# Reading a nanobody interface with a YkuD domain-containing protein

The target, a YkuD domain-containing protein from unclassified Gammaproteobacteria: MAANLNIAAAAIFLAAGFSANQAVFASPVATNLSAQRLIIQKIEKQNPQLSENALLAGVRAYDHLRADGKDNQQLLTIVNFNRPSNEKRLWVLNMANGDTQYFTYVAQGQNTGLNVAKHFSNVANTHESSIGVYLTGKTYYGKDGHSMRLHGLDKGFNSNVFKRYIVMHPAWYVSKSFAEKYGRIGRTYGCFGLSERMAPKIIPTIKNGTVMVAYYPNKQWLATSPYEQPLS

The starting binder, a 118-residue nanobody: EVQLVESGGGLVQPGGSLRLSCAASDYTLSTYAVGWYRQAPGKGREFVAAIAGTDFTHYADSVKGRFTISRDNSKNTVYLQMNSLRAEDTAVYYCAAGRLDGLEFDYWGQGTQVTVSS

Structure prediction before any mutation:
């Protein structure tokens, strides 16, 4: 029952693989859909803490940005703010083969919540994290060390994060031992804080134009983000 | 407007020891998280150690077991005891402080030079 009507576009890219929505002949499109489905199943099997809703929101955004030519590294980063901060809730996923590159803690803004994230904002100086779809940017050395700029793509949710200087950076208060001692990790002014051990691994891996999704089950965001709608 | 002043830097031979101090005149450091960062020539600033609350300390892997961060509330001072110093510890060392509930460092000192050379 596949709507395989996008034959001309798929045929042009036969050597580079196929991408189609319901309109491609069964062999190339079914192979691409079957290959991604197997990748998703591998990710789910490897990552029982990654909720299906967070993963699918990540994959929808990845597919949109890949189709737009915005991702050339086949990496997807998911931050699931619907998990408390004293649990690992950031995944870096290889979308070419389904490997989990990294799974770790990530801090949130101090006004987003103590352990549990409840409040998000696109507004400067709220000290709240922003949910939505991001593209990673260039790195730099700042007061916190080797850090990475972020481009928010969801108007009204994270579209101000670049001018707010919301970045990903090392944070000494992000660790298993901190979480065990205090029942949460420390908090930023809205940035994505990674442990001192993991930041030097993750930031160089995902920099310069990879997809990141800061997920929360926000009805308005899921309904209105163009990156969370079906591809057409 | 809090100013943090580092002191105790200097020239020391490999294997030697130094103790750095971080003091503030206008704020009670016991109500803050305090950290030490360092920056070697041509490199980015990197975390060294931090102290928060009554008894939480955290160290970079490269200094763990050799450096000790401590607080003397009666002197409103945080110390970094640096033992078994190596050439790779050569850097400008910065003290930083921030609120305990957020732990972002809002106040930074001007730095003190540590040089480990034979």
């Amino acid at each position: 029952m596949a709507a395989n009507l996008n034959i001309a576009a798929a045929a042009i890219f036969l050597a580079a693989g196929f991408s189609a929505n319901q309109a491609v002949f069964a062999s190339p499109v079914a192979t691409n859909l079957s290959a991604q489905r197997l990748i998703i199943q591998k990710i789910e099997k490897q990552n029982p803490q990654l909720s299906e809703n967070a993963l699918l929101a990540g994959v929808r955004a990845y597919d949109h940005l890949r189709a737009d030519g915005k991702d050339n590294q086949q990496l997807l980063t998911i931050v699931n703010f619907n998990r408390p901060s004293n649990e690992k809730r950031l995944w870096v996923l290889n979308m070419a083969n389904g490997d989990t590159q990294y799974f770790t803690y990530v801090a949130q803004g101090q006004n987003t919540g103590l352990n549990v994230a409840k409040h998000f904002s696109n507004v400067a100086n709220t000290h709240e994290s922003s949910i939505g779809v991001y593209l990673t940017g260039k790195t730099y050395y700042g007061k916190d060390g080797h850090s990475m700029r972020l481009h928010g793509l969801d108007k009204g949710f994270n579209s101000n994060v670049f001018k707010r200087y919301i970045v990903m950076h090392p944070a000494w208060y992000v660790s298993k031992s901190f979480a065990e001692k205090y029942g949460r990790i420390g908090r930023t002014y809205g940035c994505f804080g990674l442990s001192e051990r993991m930041a030097p691994k993750i930031i160089p891996t995902i920099k310069n134009g990879t997809v990141m999704v800061a997920y929360y089950p926000n009805k308005q965001w899921l309904a209105t983000s163009p990156y969370e709608q079906p591809l057409s | 407007e809090v100013q943090l002043v580092e002191s105790g830097g200097g020239l020391v031979q490999p294997g030697g020891s130094l103790r750095l101090s971080c003091a503030a005149s206008d704020y009670t450091l016991s109500t803050y998280a305090v950290g030490w960062y360092r920056q070697a020539p041509g490199k980015g600033r990197e975390f060294v150690a931090a102290i928060a609350g009554t008894d939480f300390t955290h160290y970079a892997d490269s200094v763990k077991g050799r450096f000790t961060i401590s607080r003397d509330n009666s002197k409103n001072t945080v110390y970094l005891q640096m033992n078994s110093l190596r050439a790779e510890d050569t850097a400008v060392y910065y003290c930083a402080a921030g609120r305990l509930d957020g732990l972002e460092f809002d106040y930074w000192g001007q730095g003190t030079q540590v040089t480990v050379s034979s």

The site combines an aromatic patch (target W172, Y173, F178 and Y182) with loops carrying target K143, D144, R187 and Y189. The binder's CDR2 loop lies against the patch, while CDR3 reaches both regions. Numbering is sequential along each chain and follows no antibody scheme.

Every structure and outcome here is computed, and none is measured. Each round edits the best design so far, called the reference.

## CDR2 beside the target helix

Round 1 makes G53Y, which is predicted to impair binding severely. Binder G53 only grazes target Y182, and with tyrosine there the complex has no reliable pose. The ring may lack room, or the loop may need glycine's flexibility.

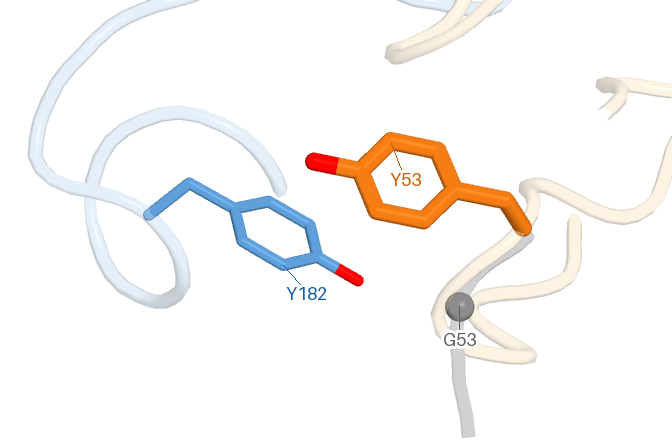
G53Y near target Y182, with the old side chain gray, the new one orange and target residues blue. The close-ups each come from a single predicted structure, whose polar contacts are dashed; the text counts only contacts that most of the models share.

In round 2, the binder carrying F56L shows a predicted loss of affinity against the reference. Binder F56 rests on target W172, F178, K181 and Y182; leucine keeps the last three and adds S177. Binder L103 also leaves the aromatic patch, so the smaller side chain may unsettle both loops, despite new polar contacts from binder D101.

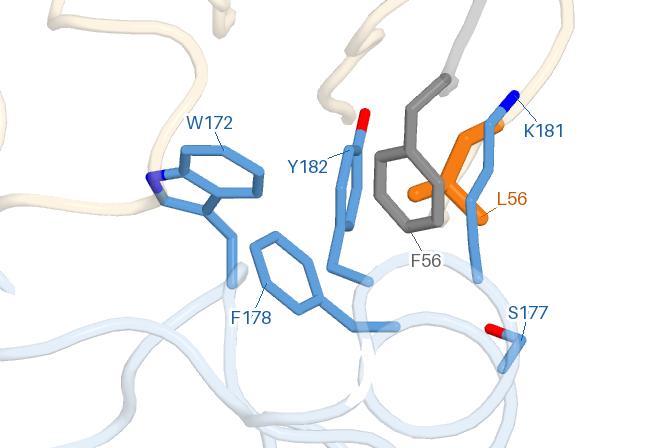
F56L among target W172, S177, F178, K181 and Y182.

## CDR3 and the surroundings of target W172

Round 3 brings A52V/E104P/F105M, a variant expected to bind far worse. In the reference, binder A52 and F105 touch target W172, and binder E104 forms a salt bridge with target K143. Proline removes that charge and restricts the backbone, but without a dependable pose, no single edit can be blamed.

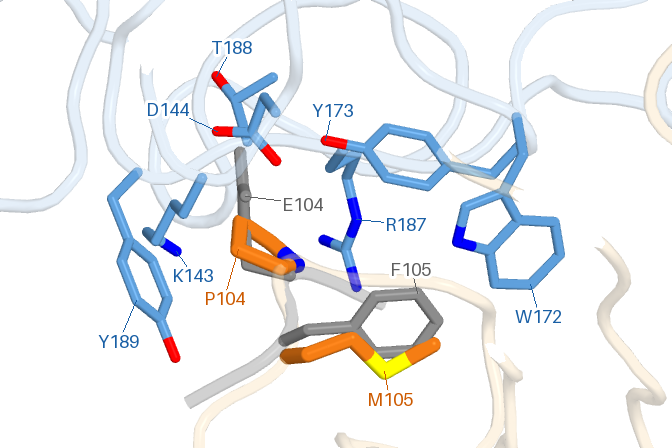
E104P/F105M near target K143, D144, W172 and Y189.

Checked in silico in round 4, T31N/D101E/F105M looks like an upgrade and becomes the reference. Binder position 31 has no stable contact either way, and E101 retains the backbone hydrogen bond to target R187. Binder M105 stays on target W172 and adds a backbone hydrogen bond to K143, while binder E104 loses its bond to target Y173. Flexible methionine may let the loop settle better, though its effect is not isolated.

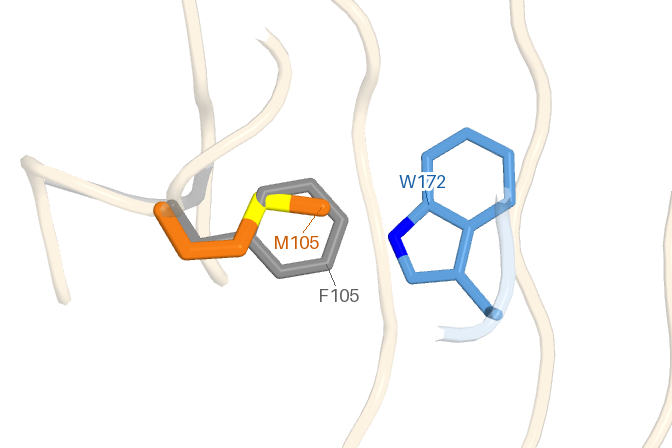
F105M beside target W172.

Modeling in round 5 suggests that G102R/L103K greatly loosens binding. In the reference, binder G102 makes a backbone hydrogen bond to target Q110, and binder L103 nestles among target W172, Y173 and F178. The variant cannot be placed reliably. Two long, positive side chains plausibly fit poorly beside an aromatic patch and target R187.

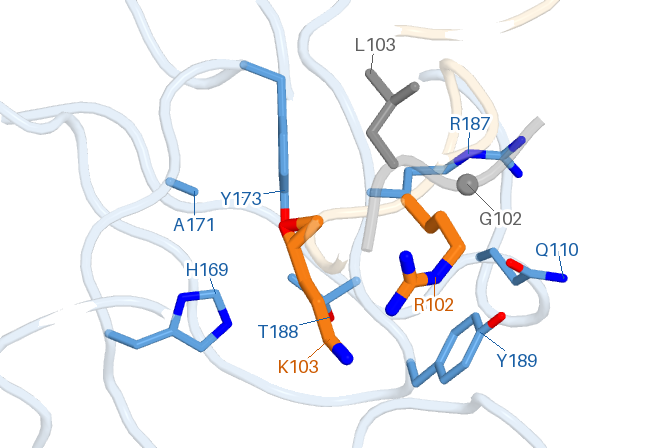
G102R/L103K near target Q110, Y173, R187 and Y189.

Round 6's H58S/G102T enhances predicted affinity and is carried forward. At binder position 58, serine only brushes target W172, where histidine makes fuller contact. Binder T102 leans on target Q110 in place of glycine's hydrogen bond. Nearby, binder L103 gains a backbone hydrogen bond to target W172, and binder E104 recovers its bond to target Y173. The benefit may come from better seating of CDR3, through either edit or both.

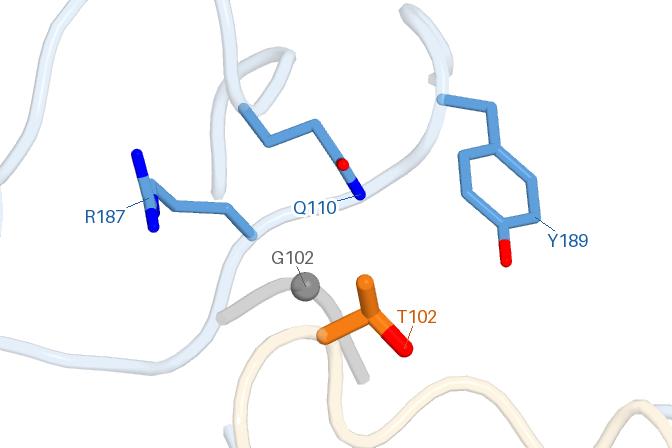
G102T with target Q110, R187 and Y189.

## The binder's acidic side chains

Round 7 makes E104L/M105I, which is predicted to impair binding severely. Binder L104 still touches target T188 and Y189 but cannot reproduce glutamate's salt bridge to K143 or hydrogen bond to Y173. Binder I105 loses methionine's hold on target K143 and W172. New contacts elsewhere apparently fail to compensate.

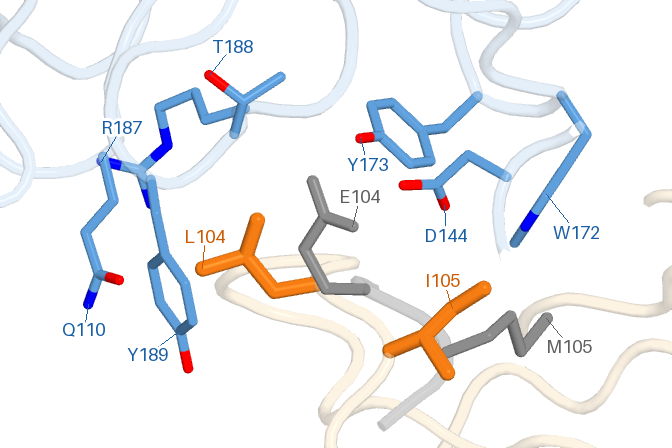
E104L/M105I near target Q110, W172, Y173 and Y189.

In round 8, the binder carrying D55E/L103I/D106E shows a large computed loss of affinity. Binder E55 loses aspartate's salt bridge to target K181. Binder I103 stays on the aromatic patch but drops the backbone bond to target W172, while binder E106 keeps only the hydrogen bond to target Y189. Even conservative edits alter reach and branching, though their shares here are unknown.

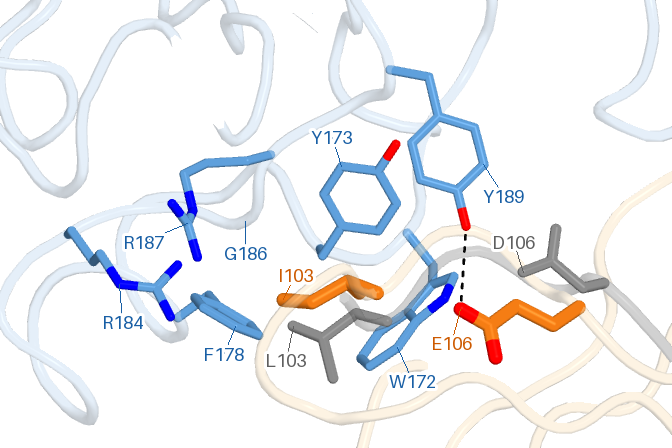
L103I/D106E near target W172, Y173, F178 and Y189.

Round 9 brings D106L, a variant expected to bind far worse. Binder D106 both touches target Y189 and hydrogen-bonds to it, whereas leucine only touches it. Because this edit stands alone, it suggests that nonpolar contact cannot replace the carboxylate here.

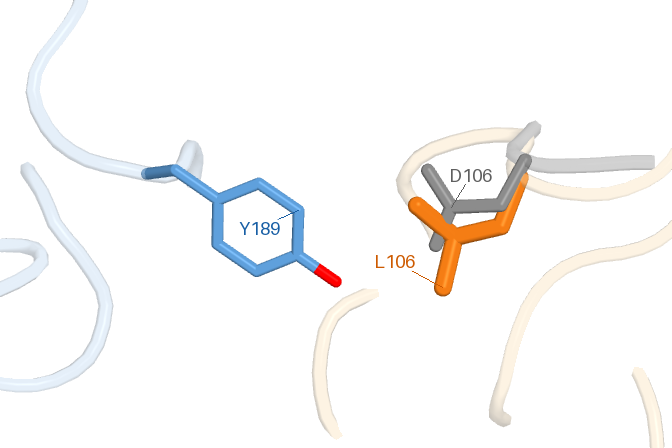
D106L beside target Y189.

## Binder position 56 and the helix face

Checked in silico in round 10, F56L/D106L looks like a large downgrade. Binder L56 keeps target F178 and Y182 but gives up W172, S177 and K181, and the hydrogen bond to target Y189 disappears again. Each edit is unfavorable alone, and neither rescues the other.

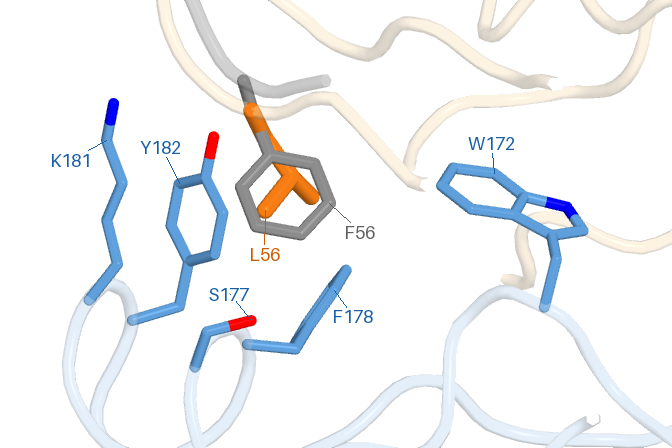
F56L with target W172, S177, F178, K181 and Y182.

The modeled complex in round 11 suggests that F56Y leaves binding about the same, so the reference keeps F56. Tyrosine preserves packing on target W172, F178, K181 and Y182 and adds hydrogen bonds to S175 and S177. Those bonds may merely repay the cost of taking the hydroxyl out of water.

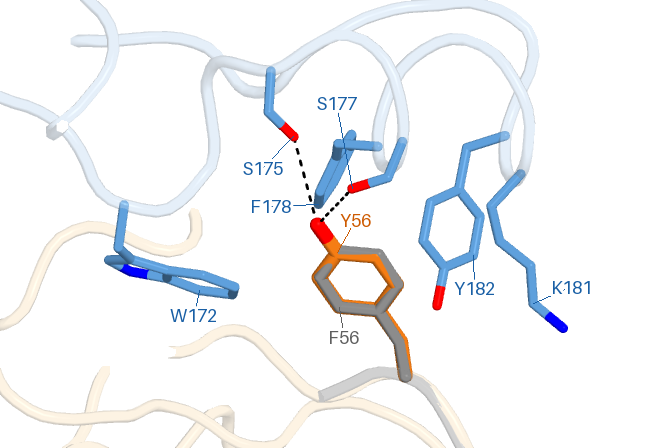
F56Y with target W172, S175, S177, F178, K181 and Y182.

## Target R187 and the aromatic patch

Round 12's E101R/E104P sharply reduces predicted affinity. Binder R101 makes a backbone hydrogen bond to target R187, which E101 only skims in this reference. Binder P104, however, loses the links to target K143 and Y173, and binder L103 loses its backbone bond to target W172. Either the charge reversal or the proline could be responsible.

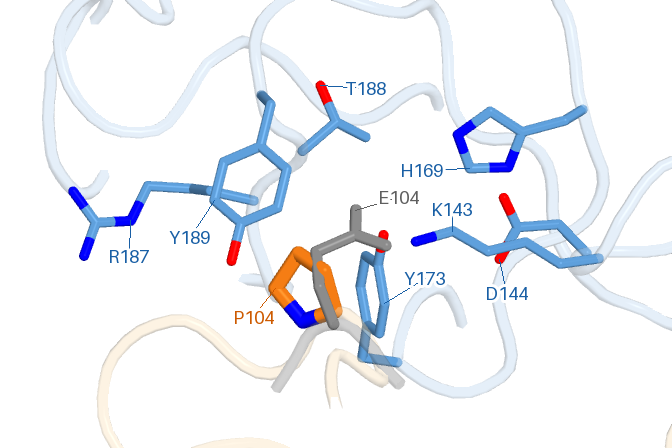
E104P near target K143, D144, Y173, T188 and Y189.

Round 13 makes A52I, which is predicted to improve binding and joins the reference. Binder A52 reaches only target W172, while isoleucine also reaches F178 and Y182. The larger nonpolar side chain probably fills spare room between the rings, and here the gain belongs to one edit.

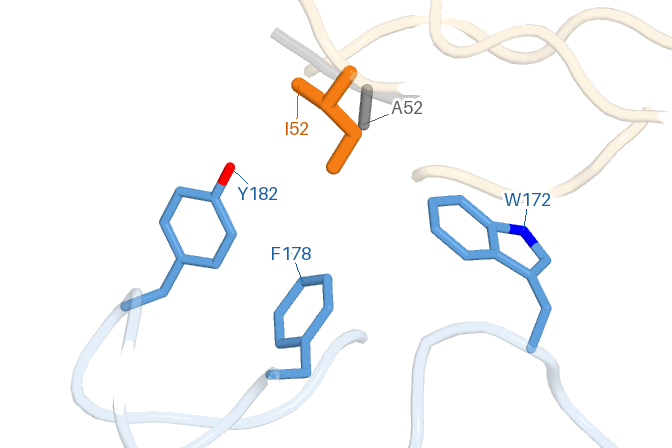
A52I among target W172, F178 and Y182.

In round 14, the binder carrying T102Y/M105D shows a large predicted loss of affinity. Binder position 102 trades contact with target Y189 for Q110 and R187. Binder D105 loses methionine's contacts with target K143 and W172 and sits near target D144. Repulsion between the two acids is a plausible cost, though the tyrosine may contribute.

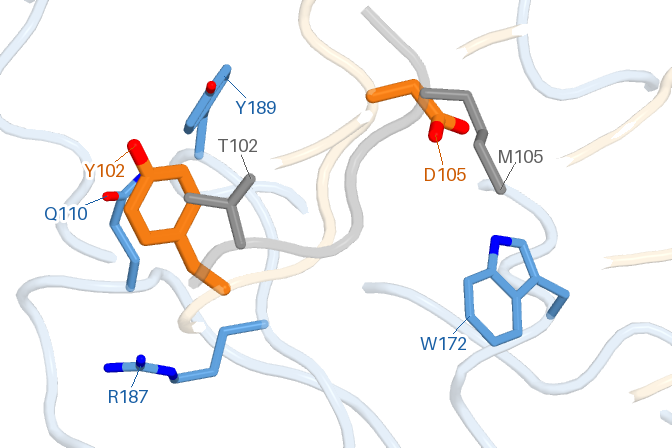
T102Y/M105D near target Q110, W172, R187 and Y189.

Round 15 brings E101R alone, a variant expected to bind far worse. Binder E101 makes a backbone hydrogen bond to target R187, and the variant has no trustworthy pose. A backbone contact does not explain a side-chain preference, but placing one arginine near another may be unfavorable.

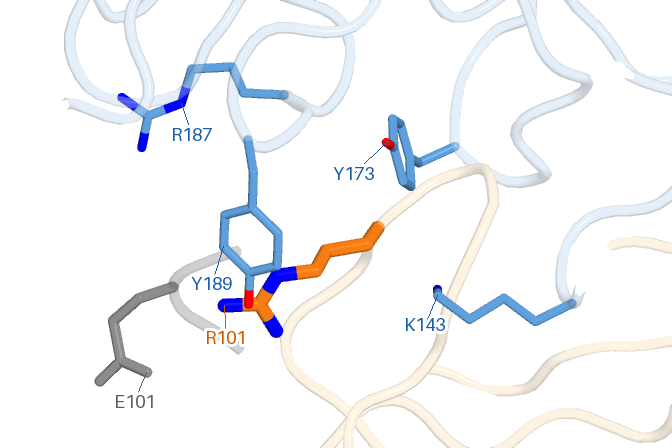
E101R, laid onto the earlier design's pose, near target K143, Y173, R187 and Y189.

## Nonpolar contacts around target W172 and F178

Checked in silico in round 16, A50L/F56L looks like a large downgrade. Binder L50 touches target W172 as alanine does, but binder L56 loses target F178 and Y182. The pose shifts, creating polar framework contacts while separating binder F47 from target W172 and binder I52 from target Y182. Added bulk at 50, the missing ring at 56, or both may drive the shift.

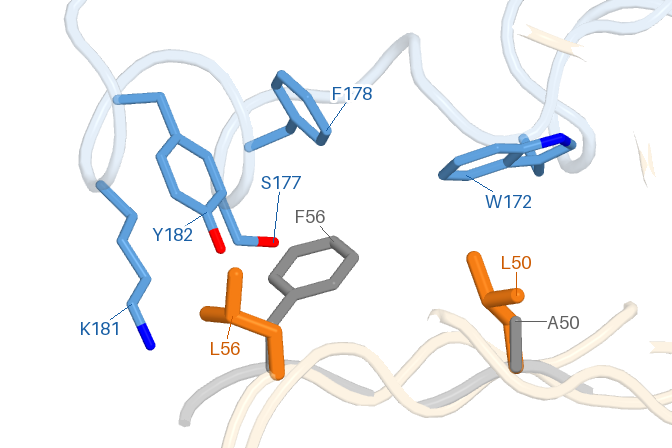
A50L/F56L near target W172, S177, F178, K181 and Y182, with the old binder laid onto the new pose.

Modeling in round 17 suggests that F56I/L103S greatly loosens binding. Together, binder F56 and L103 cover target W172, Y173, F178 and Y182. No convincing pose emerges for the variant, perhaps because both loops give up nonpolar surface at once.

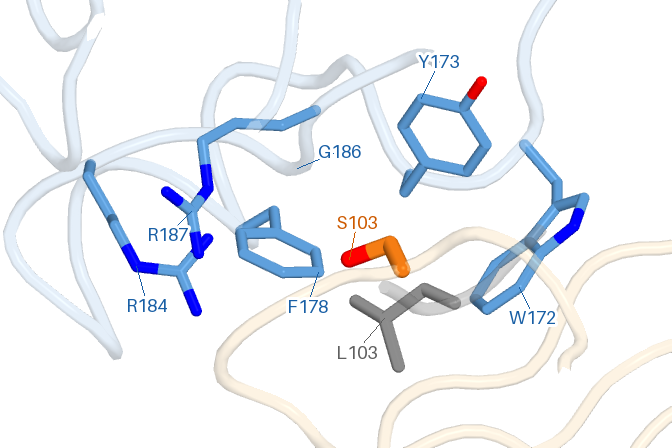
L103S near target W172, Y173, F178 and R187.

## The whole interface

The best design carries T31N/A52I/H58S/D101E/G102T/F105M. It is predicted to bind far better than the start, and its interface is modeled with confidence.

Its sequence: EVQLVESGGGLVQPGGSLRLSCAASDYTLSNYAVGWYRQAPGKGREFVAAIIGTDFTSYADSVKGRFTISRDNSKNTVYLQMNSLRAEDTAVYYCAAGRLETLEMDYWGQGTQVTVSS

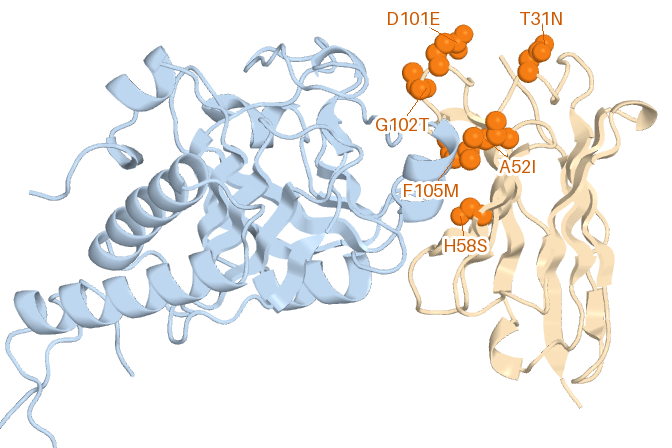
The final complex, with the target pale blue, the binder pale orange and side chains that differ from the start as orange spheres.

The predictions favor a binder that covers the aromatic patch with well-fitted nonpolar side chains. Binder A33, F47, A50, I52, L103 and M105 surround target W172, with isoleucine at 52 extending to target F178 and Y182. Binder position 56 prefers an aromatic ring against the helix, either phenylalanine or tyrosine.

Along the target's loops, the favored CDR3 is acidic: E101 lies by target R187, E104 pairs with target K143 and Y173, and D106 hydrogen-bonds to target Y189. Threonine is accommodated at binder position 102, and L103 and M105 add backbone hydrogen bonds.

Single edits argue against tyrosine at binder position 53, leucine at 56 or 106, and arginine at 101. Combined edits argue, less specifically, against polar or charged residues at 103, losing the acid at 104, and isoleucine or aspartate at 105.